# Side-chain replacements in a minibinder against a Streptomyces receiver domain protein

The target is the Cyclic-phosphate processing Receiver domain-containing protein from Streptomyces.

Target sequence: MQQLIPGPAPVILAIDDLRALPRATRLARTSRDGVQLLQEHRDVFIDELWLDHDLGGDDSIMPVVTLLEEAAFHGRPFHIGTVYVHSANPVGAETVVRSLSHWKYHVRRTAAQ

Starting binder sequence: GLAEQLRAKMARVVEMGYIKGLYKVFQDTMNKHGGLLSEETRDQLADEFFDLRVELFKRRARAQ

All structures and binding effects here are computed predictions, not experimental measurements.

1. The first step changes Y to D at position 23 and F to R at position 49. The binder's Y23 hydrogen-bonds to target H53 and rests against H53, M62 and T95, while its F49 only grazes T95. The variant scores far above the starting design and becomes the best design so far. D23 keeps the contact with target M62, and R49 lies against T95 and hydrogen-bonds to S99. Binder Q27 and M30 also gain packing against target H53 and V91, respectively. Arginine's long, polar side chain probably suits this hydroxyl-bearing patch, although this step cannot divide the credit.

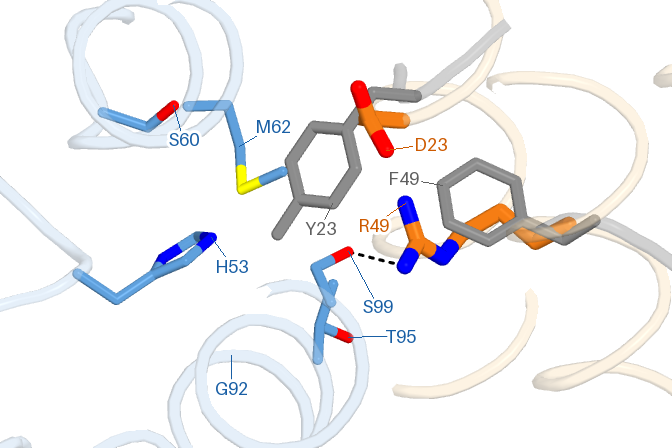
Y to D at position 23 and F to R at position 49, with old side chains gray, new ones orange and target residues, including H53, M62, T95 and S99, blue. Here and below, any dashes link polar atoms that lie close in one sampled model; a bond that most other predictions lack is treated as absent in the text.

2. This step replaces Q with N at position 27 and F with E at position 57. Binder Q27 touches target H53 and V91 and hydrogen-bonds to T95 and the V91 backbone; F57 nestles among target E69, E70, F73 and W103. The pair is predicted to weaken binding greatly and is dropped. No reliable bound arrangement emerges. Plausibly, glutamate is repelled by the target's glutamates, or the shorter amide misses its partners.

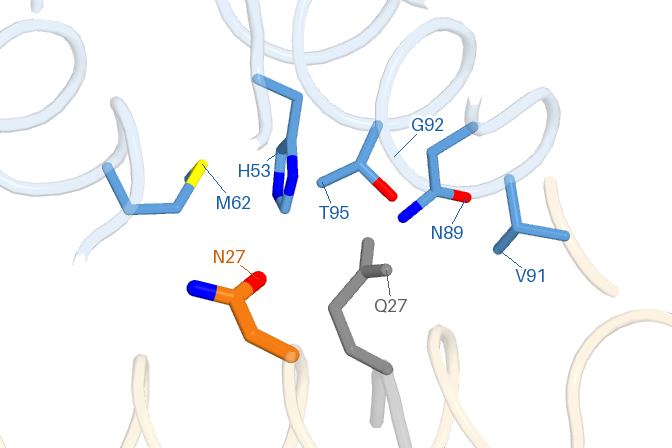
Q to N at position 27, with target H53, V91 and T95.

3. The replacement is D to P at position 47, where the aspartate forms a salt bridge with target R98. The result falls far below the best design so far. Proline makes no lasting contact, and binder Q27 and N31 lose their packing against target V91, along with Q27's hydrogen bond to T95. Besides removing a charge pair, proline probably distorts the binder's third helix, which could explain these distant losses.

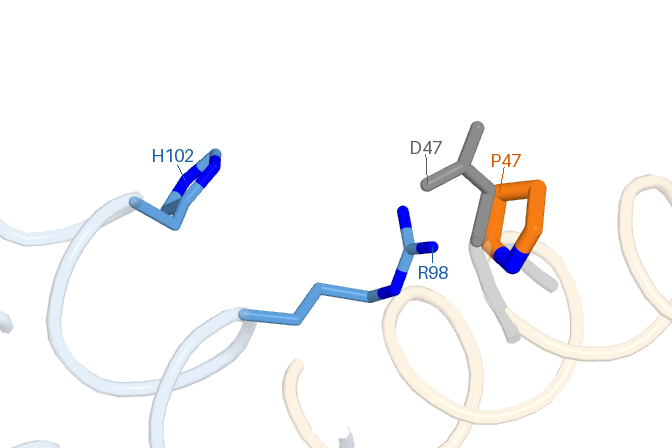
D to P at position 47, with target R98 and H102.

4. Next come N to V at position 31 and F to H at position 57. N31 leans on target V91, and F57 sits among target E69, E70, F73 and W103. Predicted binding weakens, so neither is kept. V31 still meets V91, while H57 hydrogen-bonds to E69 and retains the old neighbors except W103. A smaller, polar ring may fill this site less well, though valine could share the cost.

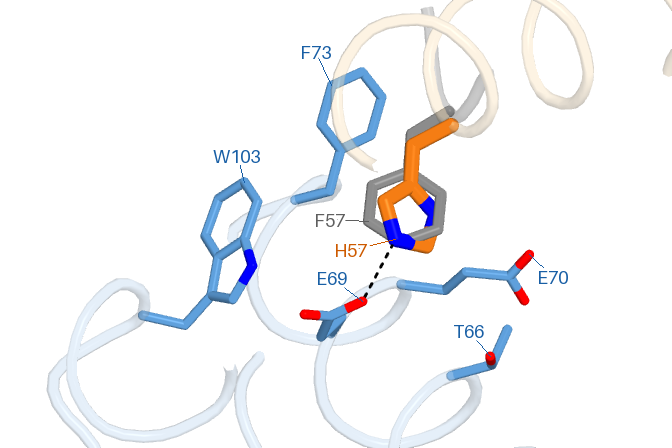
F to H at position 57, with target E69, E70, F73 and W103.

5. The replacements are M to K at position 16 and K to F at position 20, where neither original residue has a persistent contact with the target. The variant scores about level with the best design so far and is not carried forward. K16 still has no steady partner, while F20 reaches target P63 and T66. Added contact evidently need not bring a net gain.

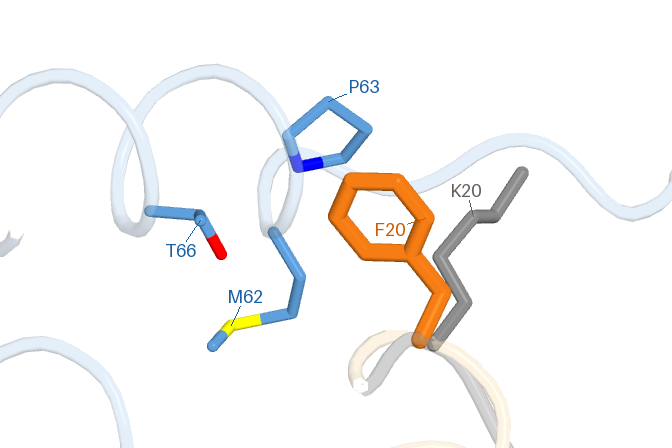
K to F at position 20, with target M62, P63 and T66.

6. This step combines Q to S at position 27 with F to H at position 50. Q27 engages target H53, V91 and T95, and F50 covers target S99, H102 and W103. The combination scores below the best design so far. Serine holds none of glutamine's contacts. H50 hydrogen-bonds to H102 and stays against H102 and W103 but leaves S99, and binder R49 slips off target T95. Lost reach at position 27 is a likely cost, but histidine may also contribute.

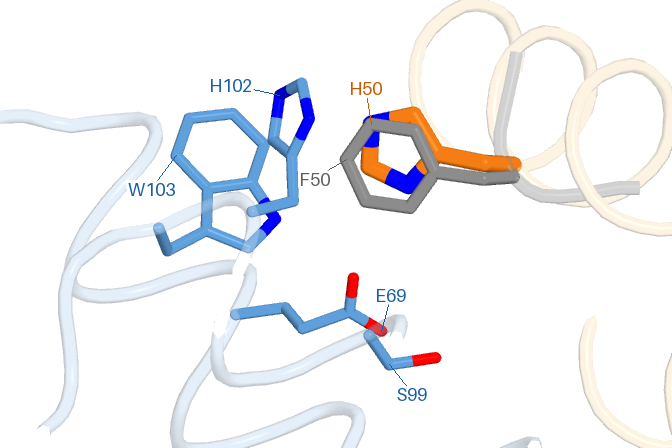
F to H at position 50, with target S99, H102 and W103.

7. Q to N at position 27 is now paired with F to R at position 57. The glutamine contacts target H53, V91 and T95, and the phenylalanine contacts target E69, E70, F73 and W103. Binding is predicted to weaken sharply, and both are set aside. The binder cannot be placed on the target with confidence. Arginine might seem a match for the nearby glutamates, but both charges at position 57 are tested only alongside N27, so their own effects remain unresolved.

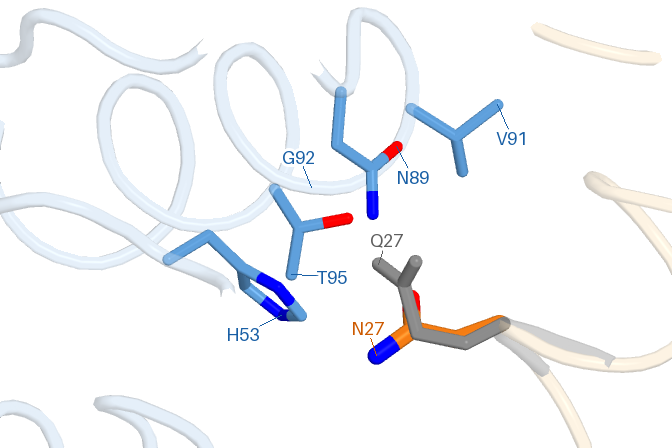
Q to N at position 27, with the variant laid onto the earlier design's pose beside target H53, V91 and T95.

8. A single replacement, R to H at position 60, alters the residue that forms a salt bridge with target E70. It scores far below the best design so far. H60 has no stable partner on the target. Histidine is shorter and mostly uncharged at neutral pH, so the loss suggests that a long, positive side chain matters here.

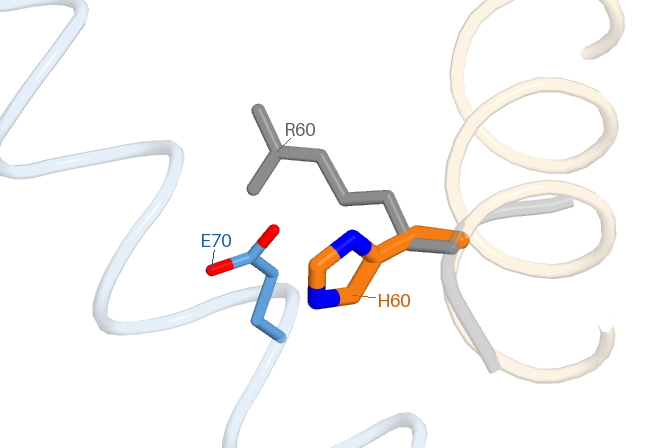
R to H at position 60, with target E70.

9. The step makes two replacements, R to F at position 49 and R to K at position 53. Binder R49 touches target T95 and hydrogen-bonds to S99; binder R53 hydrogen-bonds to target T66 and pairs with the charge of E69. Together they are predicted to weaken binding, and the pair is not kept. F49 merely brushes target M62 and T95, whereas K53 preserves both polar links and adds packing. Binder D23 and F57 gain contact with target T66, but binder Q27 and M30 no longer pack against V91. Losing the bond to S99 is one plausible cost.

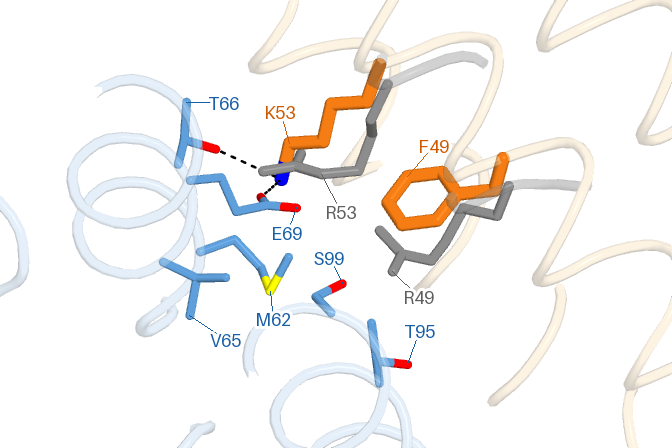
R to K at position 53 and R to F at position 49, with target T66, E69, T95 and S99.

10. R to K at position 53 is made alone, again changing the partner of target T66 and E69. This variant scores above the best design so far and takes its place. Lysine keeps the hydrogen bond and salt bridge and also lies against both residues, perhaps fitting more closely than arginine's broad tip. Binder Q27 adds contacts with target H53 and T95, and F57 with T66, while R49 loses T95 and F50 loses S99. Since step 9 differs from this variant only at position 49, its loss traces to phenylalanine there.

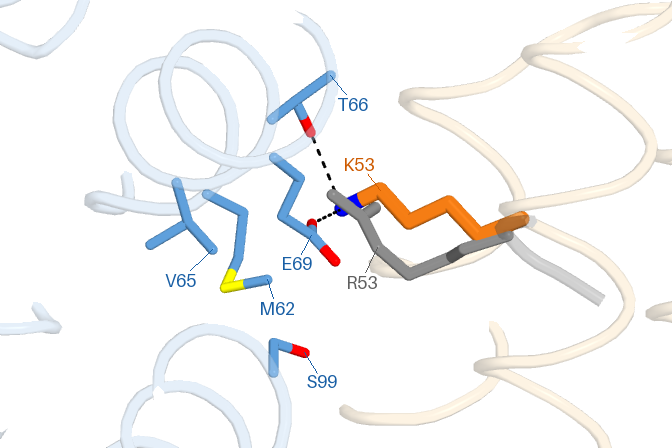
R to K at position 53, with target T66 and E69.

11. The replacements are F to Y at position 26 and Q to I at position 27. F26 scarcely reaches target T95, while Q27 both touches and hydrogen-bonds to target H53 and T95. The pair is predicted to strengthen binding, and both are carried forward. I27 fits against target H53, M62, V91, G92 and T95, while Y26 only skims V91 and T95. Binder N31 gains a hydrogen bond to target N89, and R49 and F50 recover their packing against T95 and S99. A branched hydrocarbon probably suits this largely nonpolar patch, although isoleucine is not tested alone.

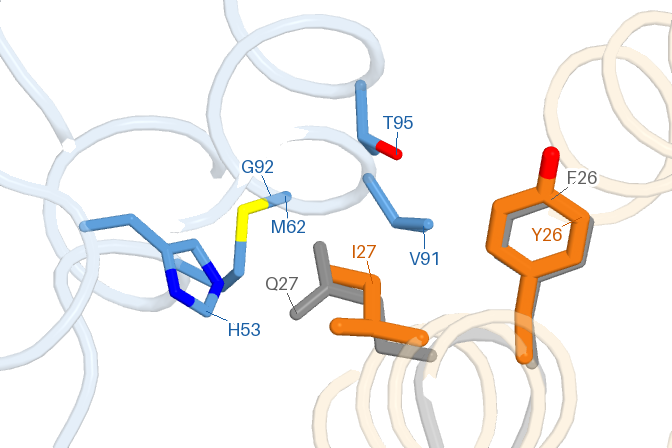
Q to I at position 27 and F to Y at position 26, with target H53, M62, V91, G92 and T95.

12. G to H at position 35 changes a second-helix residue with no regular target contact. Predicted binding is essentially unchanged, and glycine stays. Histidine finds no partner either, probably because it lies too far from the target.

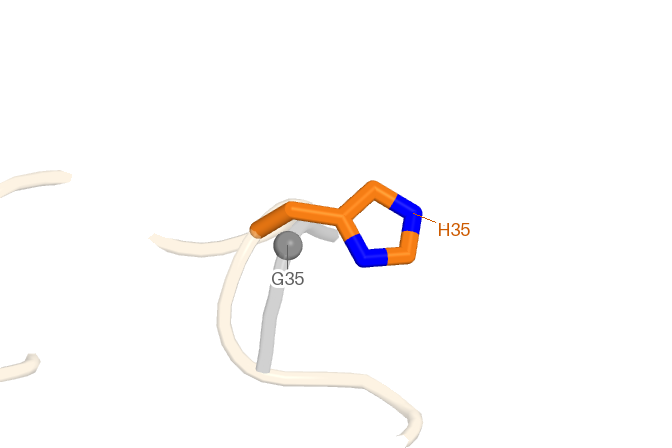
G to H at position 35, with no target residue close enough to draw.

13. This step makes Y to A at position 26 and R to K at position 49. Y26 lightly touches target V91 and T95; R49 rests on target T95 and hydrogen-bonds to S99. The variant scores below the best design so far. Alanine is out of contact, and lysine only grazes T95 and S99. Binder I27 loses target V91 and G92, and N31 loses its bond to N89. Lysine seems a poor stand-in for arginine here, though removing the ring at position 26 may matter too.

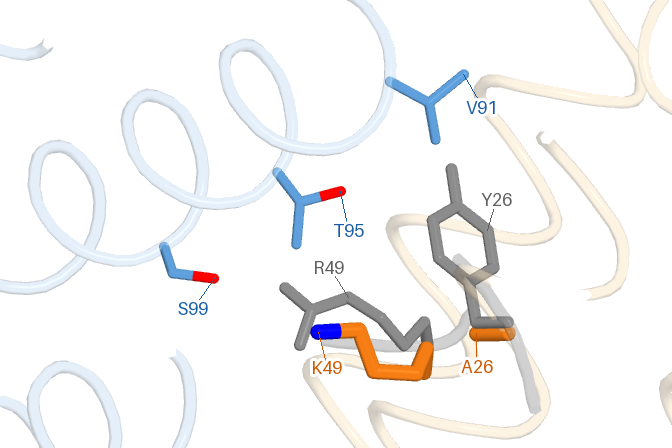
R to K at position 49 and Y to A at position 26, with target V91, T95 and S99.

14. A to Y at position 46 accompanies R to T at position 49. A46 sits against target R98, and R49 spans target T95 and S99. The prediction is much weaker binding, so neither is retained. Y46 stays against R98 and hydrogen-bonds to the side chain and backbone of S99, but T49 makes no lasting contact and binder F50 leaves S99. Threonine is probably too short, or tyrosine may crowd its neighbors.

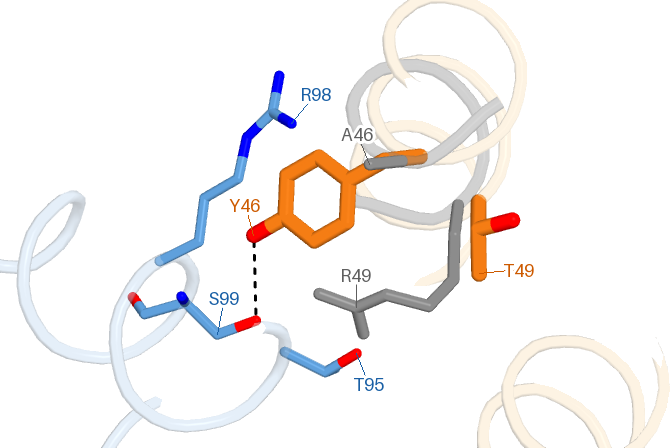
A to Y at position 46 and R to T at position 49, with target T95, R98 and S99.

15. The replacements are D to F at position 23 and F to V at position 57. D23 touches target M62, while F57 contacts target T66, E69, E70, F73 and W103. This design scores far below the best design so far. It yields no trustworthy model of the complex, so contacts cannot explain the result. Valine may underfill the ring's site, and the added bulk at position 23 may also interfere.

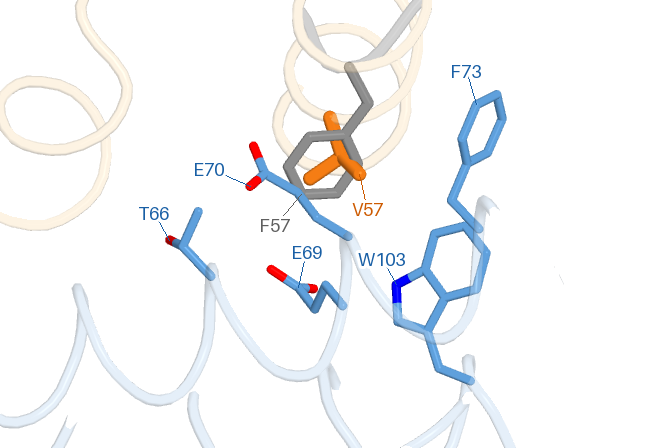
F to V at position 57, with target T66, E69, E70, F73 and W103.

16. D to G at position 23 comes with K to R at position 58. The original residues lean on target M62 and F73, respectively. The change is predicted to weaken binding and is discarded. R58 still meets F73, but G23 loses M62. That lost contact and glycine's tendency to loosen helices are likely causes, though the two replacements are not separated.

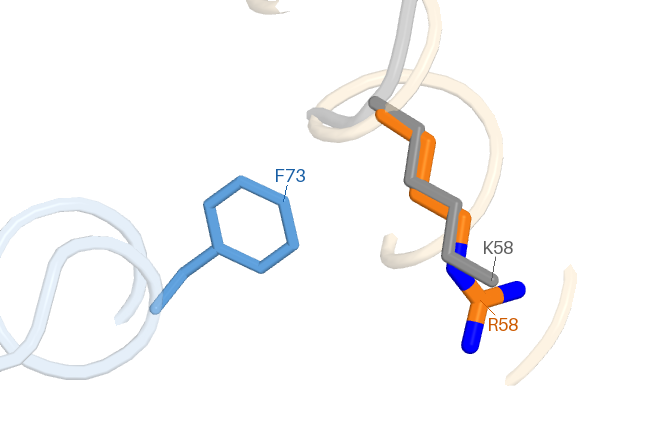
K to R at position 58, with target F73.

17. This step makes Y to F at position 26 and F to L at position 50. Y26 skims target V91 and T95, and F50 covers target S99, H102 and W103. The variant scores about the same as the best design so far, which is retained. F26 brushes T95, and L50 lies against target R98, S99 and H102, suggesting that another nonpolar side chain can serve here. Binder I27 and N31 lose the same contacts as in step 13, so those losses alone probably do not explain that earlier result.

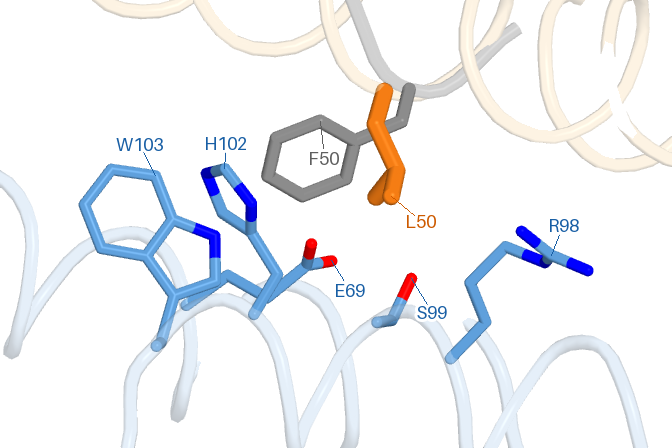
F to L at position 50, with target R98, S99, H102 and W103.

The best design overall is that of step 11, which scores far above the start and has a confidently predicted interface. It differs from the start in carrying D23, Y26, I27, R49 and K53.

Final binder sequence: GLAEQLRAKMARVVEMGYIKGLDKVYIDTMNKHGGLLSEETRDQLADERFDLKVELFKRRARAQ

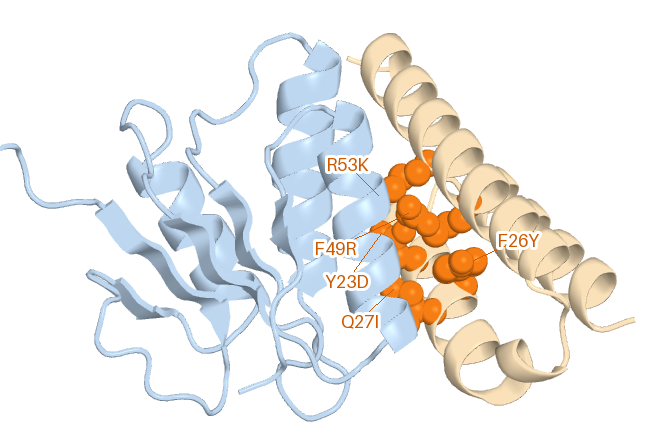
The whole final complex, with the target pale blue, the binder pale orange and the side chains that differ from the start as orange spheres.

The predictions favor a binder that combines nonpolar packing with well-placed charges. On its second helix, they favor a branched nonpolar residue at position 27, tested together with Y26, against target H53, M62, V91, G92 and T95. Binder D23, M30 and N31 flank this contact.

On the third helix, acidic D43 and D47 meet target R98. Arginine at position 49 reaches target T95 and S99, lysine at 53 fits T66 and E69, and arginine at 60 pairs with E70. Position 50 appears to accept phenylalanine or leucine near target S99 and H102. At position 57 the favored designs keep phenylalanine beside target F73 and W103, supported by binder V54 and K58; every variant replacing it scores lower, although each also carries another replacement.

The predictions argue against proline within the third helix, against shortening the arginines at 49 and 60, and, less directly, against glycine at 23 or small or polar residues at 57. The replacements tried outside the main interface, at positions 16, 20 and 35, bring no predicted gain.